Target, the cell wall hydrolase SleB domain-containing protein from Eubacteriales (possibly one domain of it): MSESDIRLLARLITAEARGQPYAGQVAVGAVVMNRMRSKSFPDSVRAVIYQPGQFEPVANGHINTEPTETALKAARAAAAGEDPTGGALYFFNPAKTSNAFLWRRPHKVTIGDHRFTS

Starting design, a 94-residue minibinder: GIKIKLRYDEKKKVYIVEVTDPKGIIYNYKIEDPTIVAKLLANLVAYALSEEAADKALEKLLKLVKENKGKSPKEILRKMAELLKDLIDIRFVQ

The predicted pose of the binder on its target:
Amino acid sequence: MSESDIRLLARLITAEARGQPYAGQVAVGAVVMNRMRSKSFPDSVRAVIYQPGQFEPVANGHINTEPTETALKAARAAAAGEDPTGGALYFFNPAKTSNAFLWRRPHKVTIGDHRFTS
Amino acid sequence: GIKIKLRYDEKKKVYIVEVTDPKGIIYNYKIEDPTIVAKLLANLVAYALSEEAADKALEKLLKLVKENKGKSPKEILRKMAELLKDLIDIRFVQ
């Protein structure tokens, strides 16, 4: 992964998980890394993040905000292979989402406010 | 693949990038800054084709935005669509 890919991943983590525990920030990064290795998703960080309809920060422009130092650290950890989710491909905040597709997916772990699923 | 329509909302002063995915689901991106439009389009090229195509597209799109500073938003979008038409399914809509 290039430095620009790590910074893009950190911007996503910042937009999705600012204020979450560090493990939750690594976990958001790990979901992107796990998708890259999955046949069901694109095979680059940029393509996974910009896949239409996948991440709200892309749609609302928050992806263009500078990353926090914590999110940069989490992005590098995820890029190095850290995955506190055991291979999750999705995450959501159960307090904010009633999406049946996400709720039906097999639960892997809850970290902070996020439920991570296969 | 994806289909992209570009338009400009004169009342709200925003660029609209409409993306239709292969299942027919439509996503709308509302953007005030044409530099951000250029970046979004390049990243959609990365999704649809490749990293290499996206990097080349971004370079050309940023140059286009810079060279057309002060020109109408619709002219900028028309030129963006023309620049990318051979790479992806994209068009400018009045």
């Amino acid at each position: 992964m290039s430095e620009s890919d790590i910074r893009l991943l950190a911007r996503l983590i910042t937009a999705e998980a600012r204020g979450q525990p560090y493990a939750g920030q690594v976990a958001v990064g790990a979901v992107v890394m796990n998708r890259m290795r999955s046949k069901s998703f694109p095979d680059s960080v940029r393509a996974v993040i910009y896949q239409p309809g996948q991440f709200e920060p892309v749609a609302n422009g928050h992806i263009n905000t500078e990353p926090t130092e914590t999110a940069l650290k989490a992005a590098r950890a995820a890029a190095a292979g850290e995955d506190p989710t055991g291979g999750a491909l999705y995450f959501f905040n159960p307090a904010k989402t009633s999406n049946a597709f996400l709720w039906r997916r097999p639960h892997k772990v809850t970290i902070g406010d996020h439920r991570f699923t296969s | 693949g994806i289909k992209i329509k570009l338009r400009y909302d004169e009342k709200k002063k925003v660029y609209i990038v409409e993306v239709t995915d292969p299942k027919g689901i439509i996503y709308n991106y509302k953007i005030e800054d044409p530099t951000i439009v250029a970046k979004l389009l390049a990243n959609l090229v990365a999704y649809a084709l490749s990293e290499e195509a996206a990097d080349k597209a971004l370079e050309k799109l940023l140059k286009l935005v810079k060279e057309n500073k002060g020109k109408s938003p619709k002219e900028i979008l028309r030129k963006m669509a023309e620049l990318l038409k051979d790479l992806i399914d994209i068009r400018f809509v009045q």

The site combines helical and loop residues of the target. In the starting design, binder strand residues Val19, Tyr27 and Tyr29 cover target Pro52, Gly53, Val58 and Ala59. The binder's first helix lies against target Arg46, Tyr50 and their neighbors, while Glu51 and Asp55 in its second helix form salt bridges with Arg46. All structures and binding effects described here are computed, not measured.

## Mutant 1: Y27F, Y29I, E51L

Binder Tyr27 rests on target Pro52 and Gly53, and Tyr29 on Val58 and Ala59. Glu51 hydrogen-bonds to target Ser44 and pairs with Arg46, though it also lies near the like-charged Asp5. With all three mutated, predicted affinity falls sharply, and no reliable pose emerges. Losing their polar groups may matter, but the effects cannot be separated.

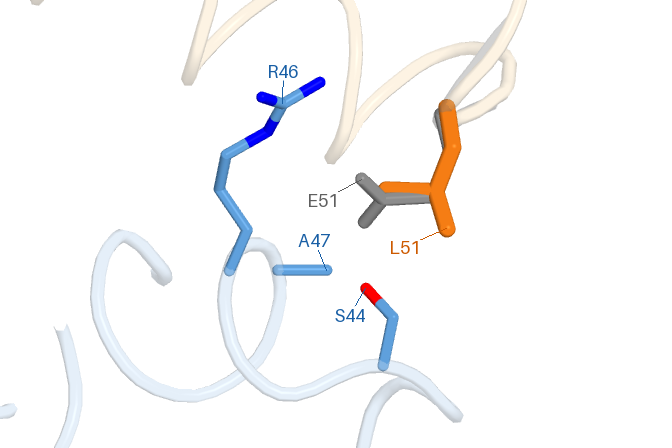
E51L beside target Ser44, Arg46 and Ala47, with the old side chain gray, the new one orange and target residues blue. Each close-up shows one of several predicted models, with close polar atoms joined by dashes; the text follows the consensus of the predictions, so the two can differ.

## Mutant 2: I31K

Ile31, on the binder's third strand, has no stable contact with the target. The lysine mutant outperforms the start in silico and becomes the working design.

Lys31 hydrogen-bonds to the backbone of target Ala59, and the pose shifts. Binder Tyr29 gains a hydrogen bond to the Gly53 backbone, Ile36 meets Asn60, and Lys39 meets Gly61. Packing is lost between binder Tyr29 and target Val58, Leu40 and Tyr50, and Asn43 and Arg46. The long, amine-tipped side chain probably anchors the new arrangement in a way isoleucine cannot.

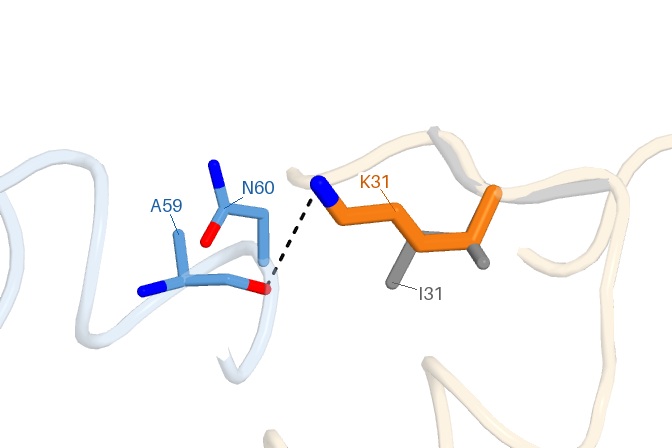
I31K with target Ala59 and Asn60.

## Mutant 3: K39D

Lys39, in the binder's first helix, lies against target Gly61. Computed binding goes down steeply with aspartate, which only grazes target Tyr50 and Asn64. The pose moves again, and binder Lys31 trades its bond to Ala59 for one to the Val58 backbone. Binder Ile36 leaves Asn60, and Asn43 bonds to Arg46 instead of the Val58 backbone. A short, acidic side chain seems unable to hold this edge in place.

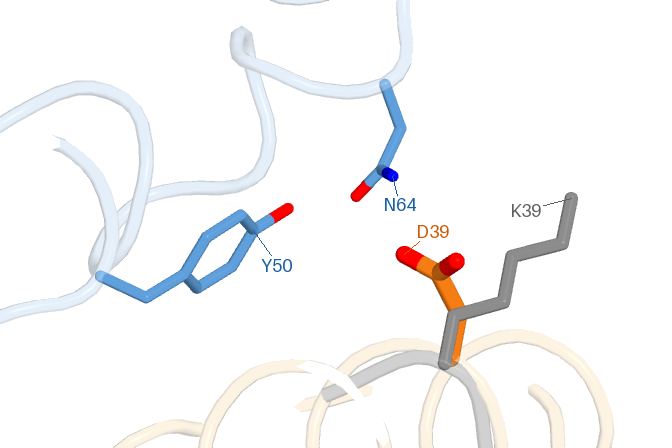
K39D with target Tyr50 and Asn64.

## Mutant 4: K31L, L49R, E51M

Binder Lys31 bonds to the target's Ala59 backbone, and Leu49 brushes Arg46. In the working design's pose, Glu51 forms a salt bridge with target Arg11, hydrogen-bonds to Tyr50 and packs against both Tyr50 and Leu8. The combination is computed to be strongly unfavorable.

Leu31 scarcely reaches Ala59, Arg49 finds no lasting partner, and Met51 lies against Arg46. The backbone hydrogen bond from binder Tyr47 to Arg46 also disappears. Removing polar anchors at both ends of the interface is a plausible cause, though no single mutation can be blamed.

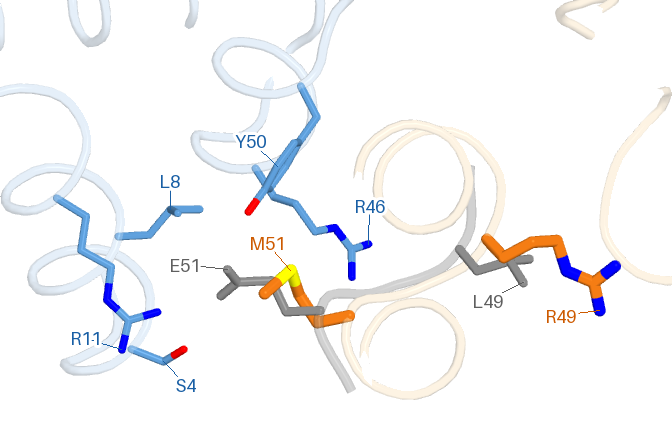
E51M and L49R with target Leu8, Arg11, Arg46 and Tyr50.

## Mutant 5: D33S, L49E, D55E

Binder Asp33, in a loop, and Asp55, in the second helix, have no persistent target contacts in this pose, while Leu49 skims Arg46. The mutant underperforms by a wide margin in silico. Ser33 and Glu55 remain unengaged, and Glu49 forms no salt bridge with target Arg46. The contacts do not explain the drop.

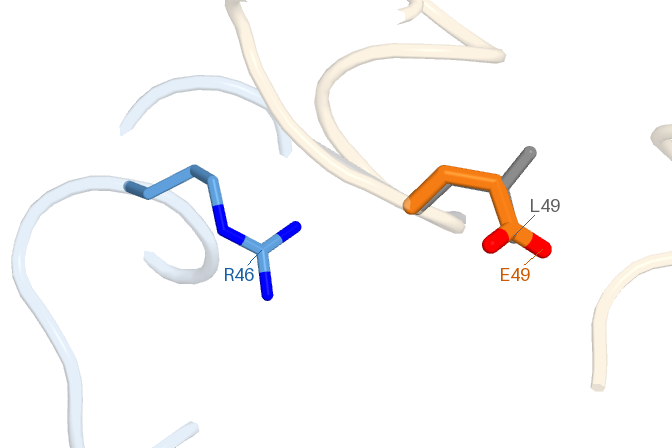
L49E with target Arg46.

## Mutant 6: S50L

Ser50 sits in the loop between the binder's first two helices, in marginal contact with target Arg46. Leucine brings a large fall in predicted affinity, and the complex cannot be modelled with confidence. This short turn may need a small or polar residue to position the helices.

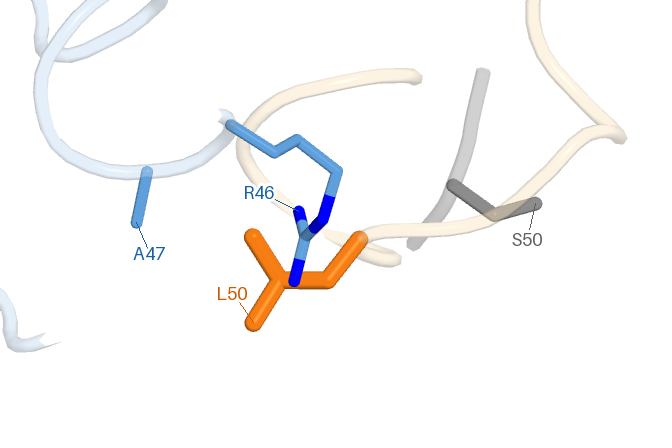
S50L with target Arg46 and Ala47.

## Mutant 7: L44W

Leu44, in the binder's first helix, lightly touches target Pro52. Tryptophan is computed to be highly unfavorable and yields no dependable pose. Its bulky ring may crowd either the binder's core or the target loop around Pro52.

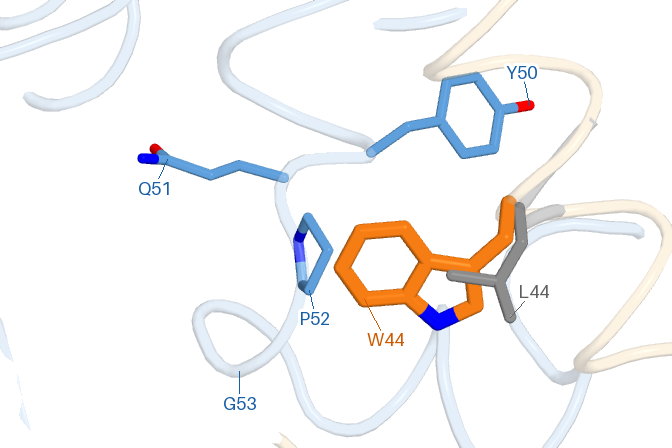
L44W with target Tyr50, Gln51, Pro52 and Gly53.

## Mutant 8: L44F, A46Q, S50K

Binder Leu44 and Ser50 graze target Pro52 and Arg46, respectively. Ala46 packs against target Tyr50 and hydrogen-bonds through its backbone to Arg46. Computed binding drops far below that of the working design, with no settled pose. All three side chains grow, so crowding would fit this result and the previous two, although their shares are unknown.

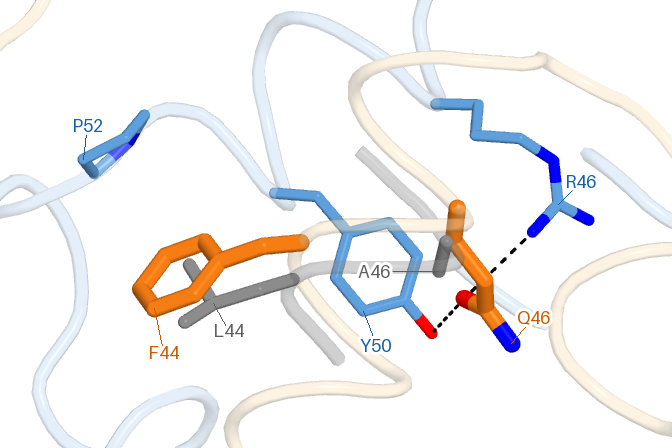
A46Q and L44F with target Arg46, Tyr50 and Pro52.

## Mutant 9: Y47E

Binder Tyr47 nestles among target Ala47, Tyr50, Gln51 and Pro52, and its backbone bonds to Arg46. With glutamate, predicted affinity falls heavily and the binder's placement becomes uncertain. The likely cost is exchanging a broad aromatic surface for a charge that is hard to bury.

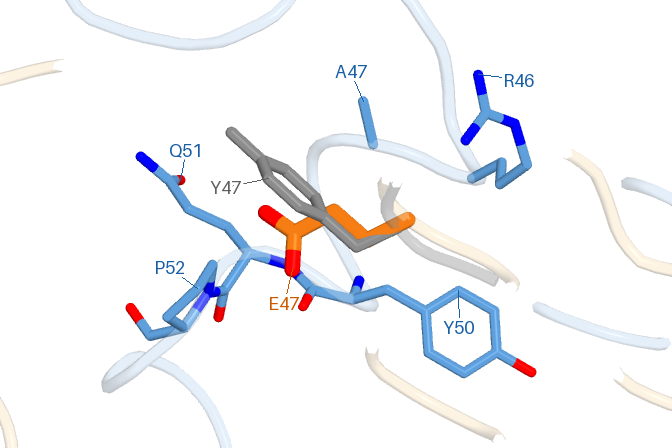
Y47E with target Arg46, Ala47, Tyr50, Gln51 and Pro52.

## Mutant 10: E51F

This mutation changes only binder Glu51, the partner of target Arg11, Tyr50 and Leu8. The mutant greatly underperforms in silico and has no trustworthy pose. Phenylalanine can supply neither the salt bridge nor the hydrogen bond, which suggests that nonpolar packing is not enough here.

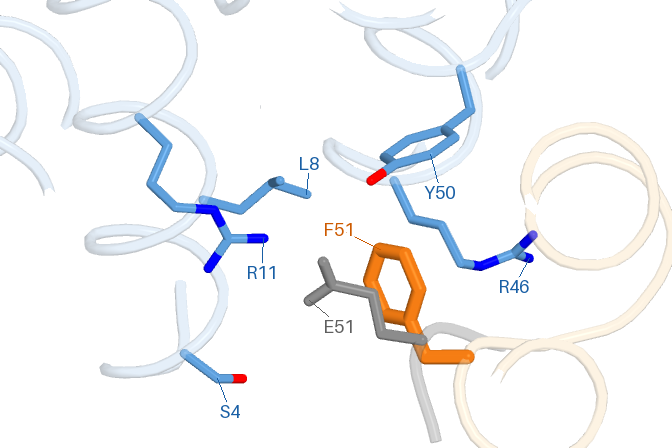
E51F with target Leu8, Arg11, Arg46 and Tyr50.

## Mutant 11: L49A

Leu49, at the end of the binder's first helix, makes only glancing contact with target Arg46. Computed binding goes down with alanine. Ala49 has no steady partner, and losses appear elsewhere: binder Lys31 releases Ala59, Ile36 leaves Asn60, and Tyr47 loses its backbone bond to Arg46. Leucine may support the binder's own packing, which could also bear on the arginine and glutamate tried here earlier.

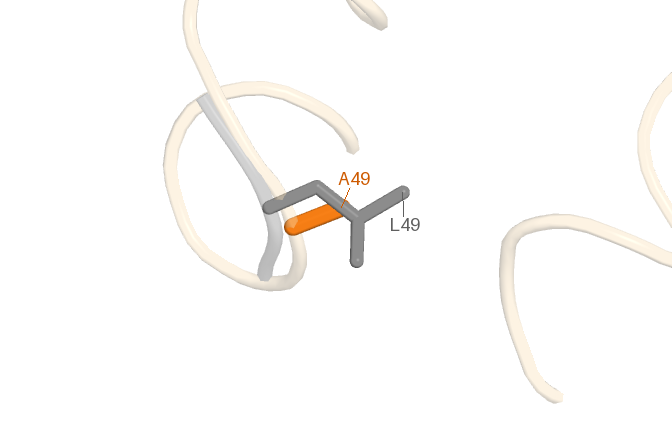
L49A, with no target residue near enough to draw.

## Mutant 12: P22E

Pro22 lies in a binder loop with no regular target contact. Predicted affinity rises with glutamate, and the mutation joins I31K in the working design. Glu22 does not engage the target either, so the contacts leave the gain unexplained.

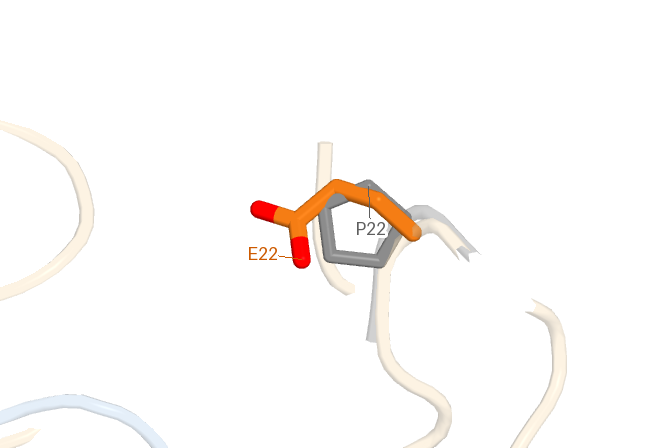
P22E, with no target residue within drawing range.

## Mutant 13: E51V

Valine replaces binder Glu51, which still pairs with target Arg11 and contacts Tyr50 and Leu8. The mutation is computed to be very unfavorable. Val51 rests on target Arg46 instead, and binder Lys31 loses its bond to Ala59. A small nonpolar residue fares poorly just as a large one does, pointing to the missing carboxylate.

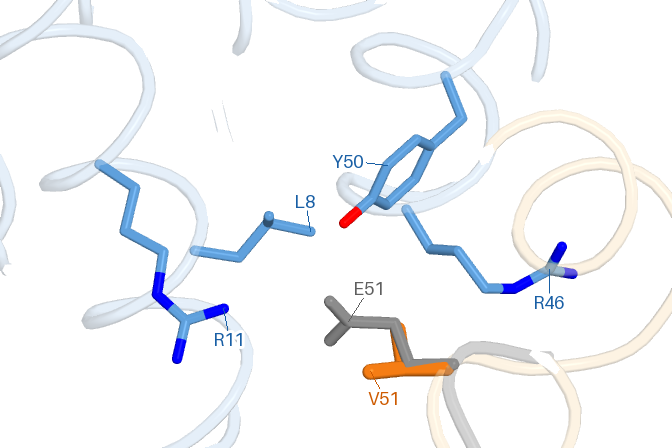
E51V with target Leu8, Arg11, Arg46 and Tyr50.

## Mutant 14: I26V, L40F, A54K

Binder Ile26, on the third strand, and Ala54, in the second helix, have no consistent target contacts. Leu40, in the first helix, just reaches target Val58 and Ala59. Computed binding goes up, and the working design takes on all three mutations.

Phe40 now packs against Val58 and Ala59, and binder Asn43 gains a hydrogen bond to target Asn64. Val26 stays clear of the target, while Lys54 sits near the like-charged Arg11. Better filling of the nonpolar patch by phenylalanine is a plausible explanation, but no mutant tests it alone.

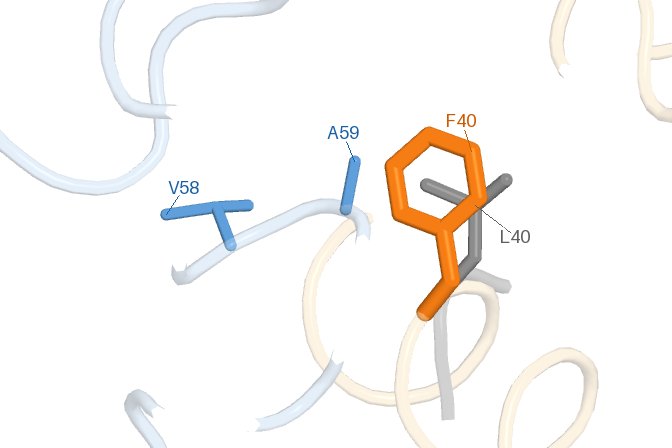
L40F with target Val58 and Ala59.

## Mutant 15: F40I, A46N, Y47Q

Binder Phe40 covers target Val58 and Ala59, Ala46 abuts Tyr50, and Tyr47 spans Ala47, Tyr50, Gln51 and Pro52. The last two also bond through their backbones to Arg46. Predicted affinity plunges, and no convincing pose is found. Losing two aromatic rings while enlarging Ala46 probably disrupts the helix's fit, consistent with Y47E, though the contributions are entangled.

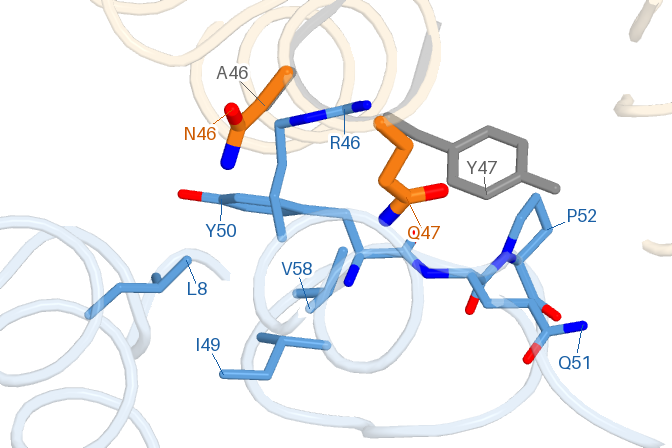
Y47Q and A46N with target Arg46, Tyr50, Gln51, Pro52 and Val58.

## Mutant 16: E51Y

Binder Glu51 holds target Arg11 by a salt bridge and Tyr50 by a hydrogen bond and packing. The tyrosine mutant underperforms in silico.

Tyr51 lies against target Ser4, Asp5, Leu8 and Arg46 and hydrogen-bonds to Asp5. Binder Lys54 gains contact with Tyr50, and Leu49 a backbone bond to Arg46. Across the interface, however, binder Ile36, Lys39 and Phe40 pull away from Asn60, Gly61 and Val58. The hydroxyl may explain why the penalty is milder than with phenylalanine or valine, but it apparently cannot replace the charge.

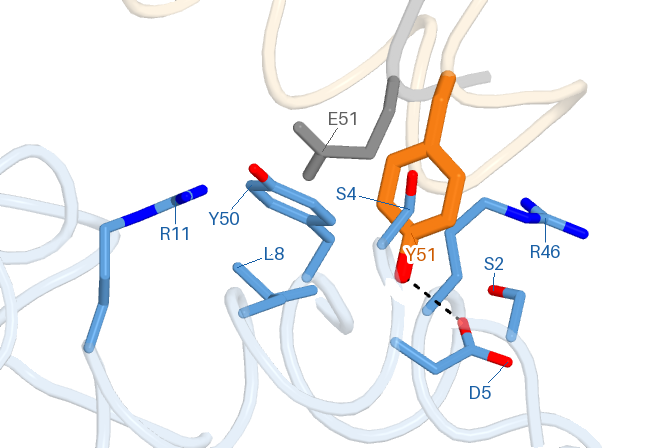
E51Y with target Ser4, Asp5, Leu8, Arg11, Arg46 and Tyr50.

## Mutant 17: N43L

Asn43, midway along the binder's first helix, packs against target Tyr50 and Val58 and hydrogen-bonds to Asn64 and the Val58 backbone. Computed binding goes down sharply with leucine. Leu43 touches target Tyr50 and Ile63 but cannot make those bonds, and binder Ile36, Lys39 and Phe40 lose their hold on Asn60, Gly61 and Val58. Since the two side chains are similar in size, the amide is probably what matters.

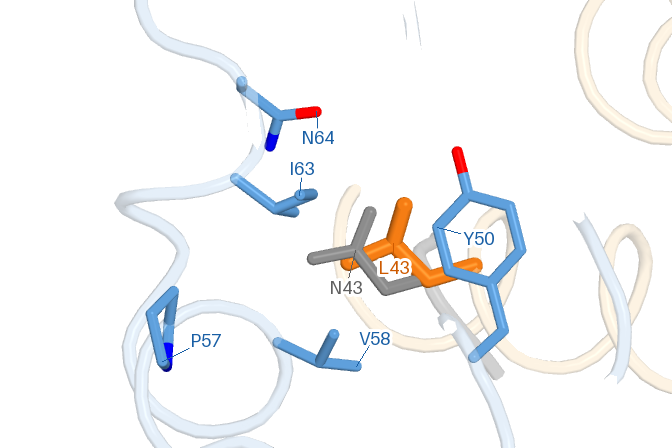
N43L with target Tyr50, Pro57, Val58, Ile63 and Asn64.

## What the target wants

The best design is mutant 14, carrying P22E, I26V, I31K, L40F and A54K. It far outperforms the start in silico, and its interface is predicted with confidence.

Final sequence: GIKIKLRYDEKKKVYIVEVTDEKGIVYNYKKEDPTIVAKFLANLVAYALSEEAKDKALEKLLKLVKENKGKSPKEILRKMAELLKDLIDIRFVQ

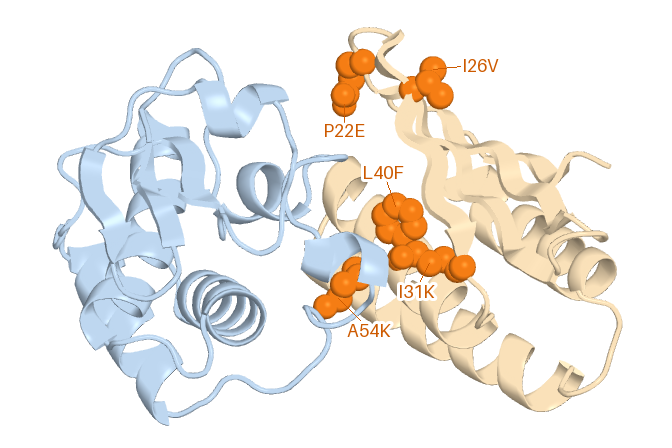
The final complex, with the target pale blue, the binder pale orange and side chains that differ from the start as orange spheres.

The predictions favor close packing held in register by specific polar groups. On the binder's first helix, they favor aromatic Tyr47 against target Tyr50, Gln51 and Pro52, and the Asn43 amide for Asn64 and the Val58 backbone. Phe40 over Val58 and Ala59 and a small Ala46 beside Tyr50 also fit, though both are tested only in combinations.

At one edge, the preferred binder residue is Glu51, whose carboxylate serves target Arg11 and Tyr50. At the other, long lysines suit positions 31 and 39, reaching the target's Ala59 backbone and Gly61. Binder Val19, Tyr27 and Tyr29 complete the cover over Pro52, Gly53 and Ala59.

The predictions disfavor nonpolar replacements for binder Asn43 or Glu51, acidic residues at 39 or 47, added bulk at 44 or 50, and trimming Leu49. Even positions that scarcely touch the target can carry a large computed penalty when changed.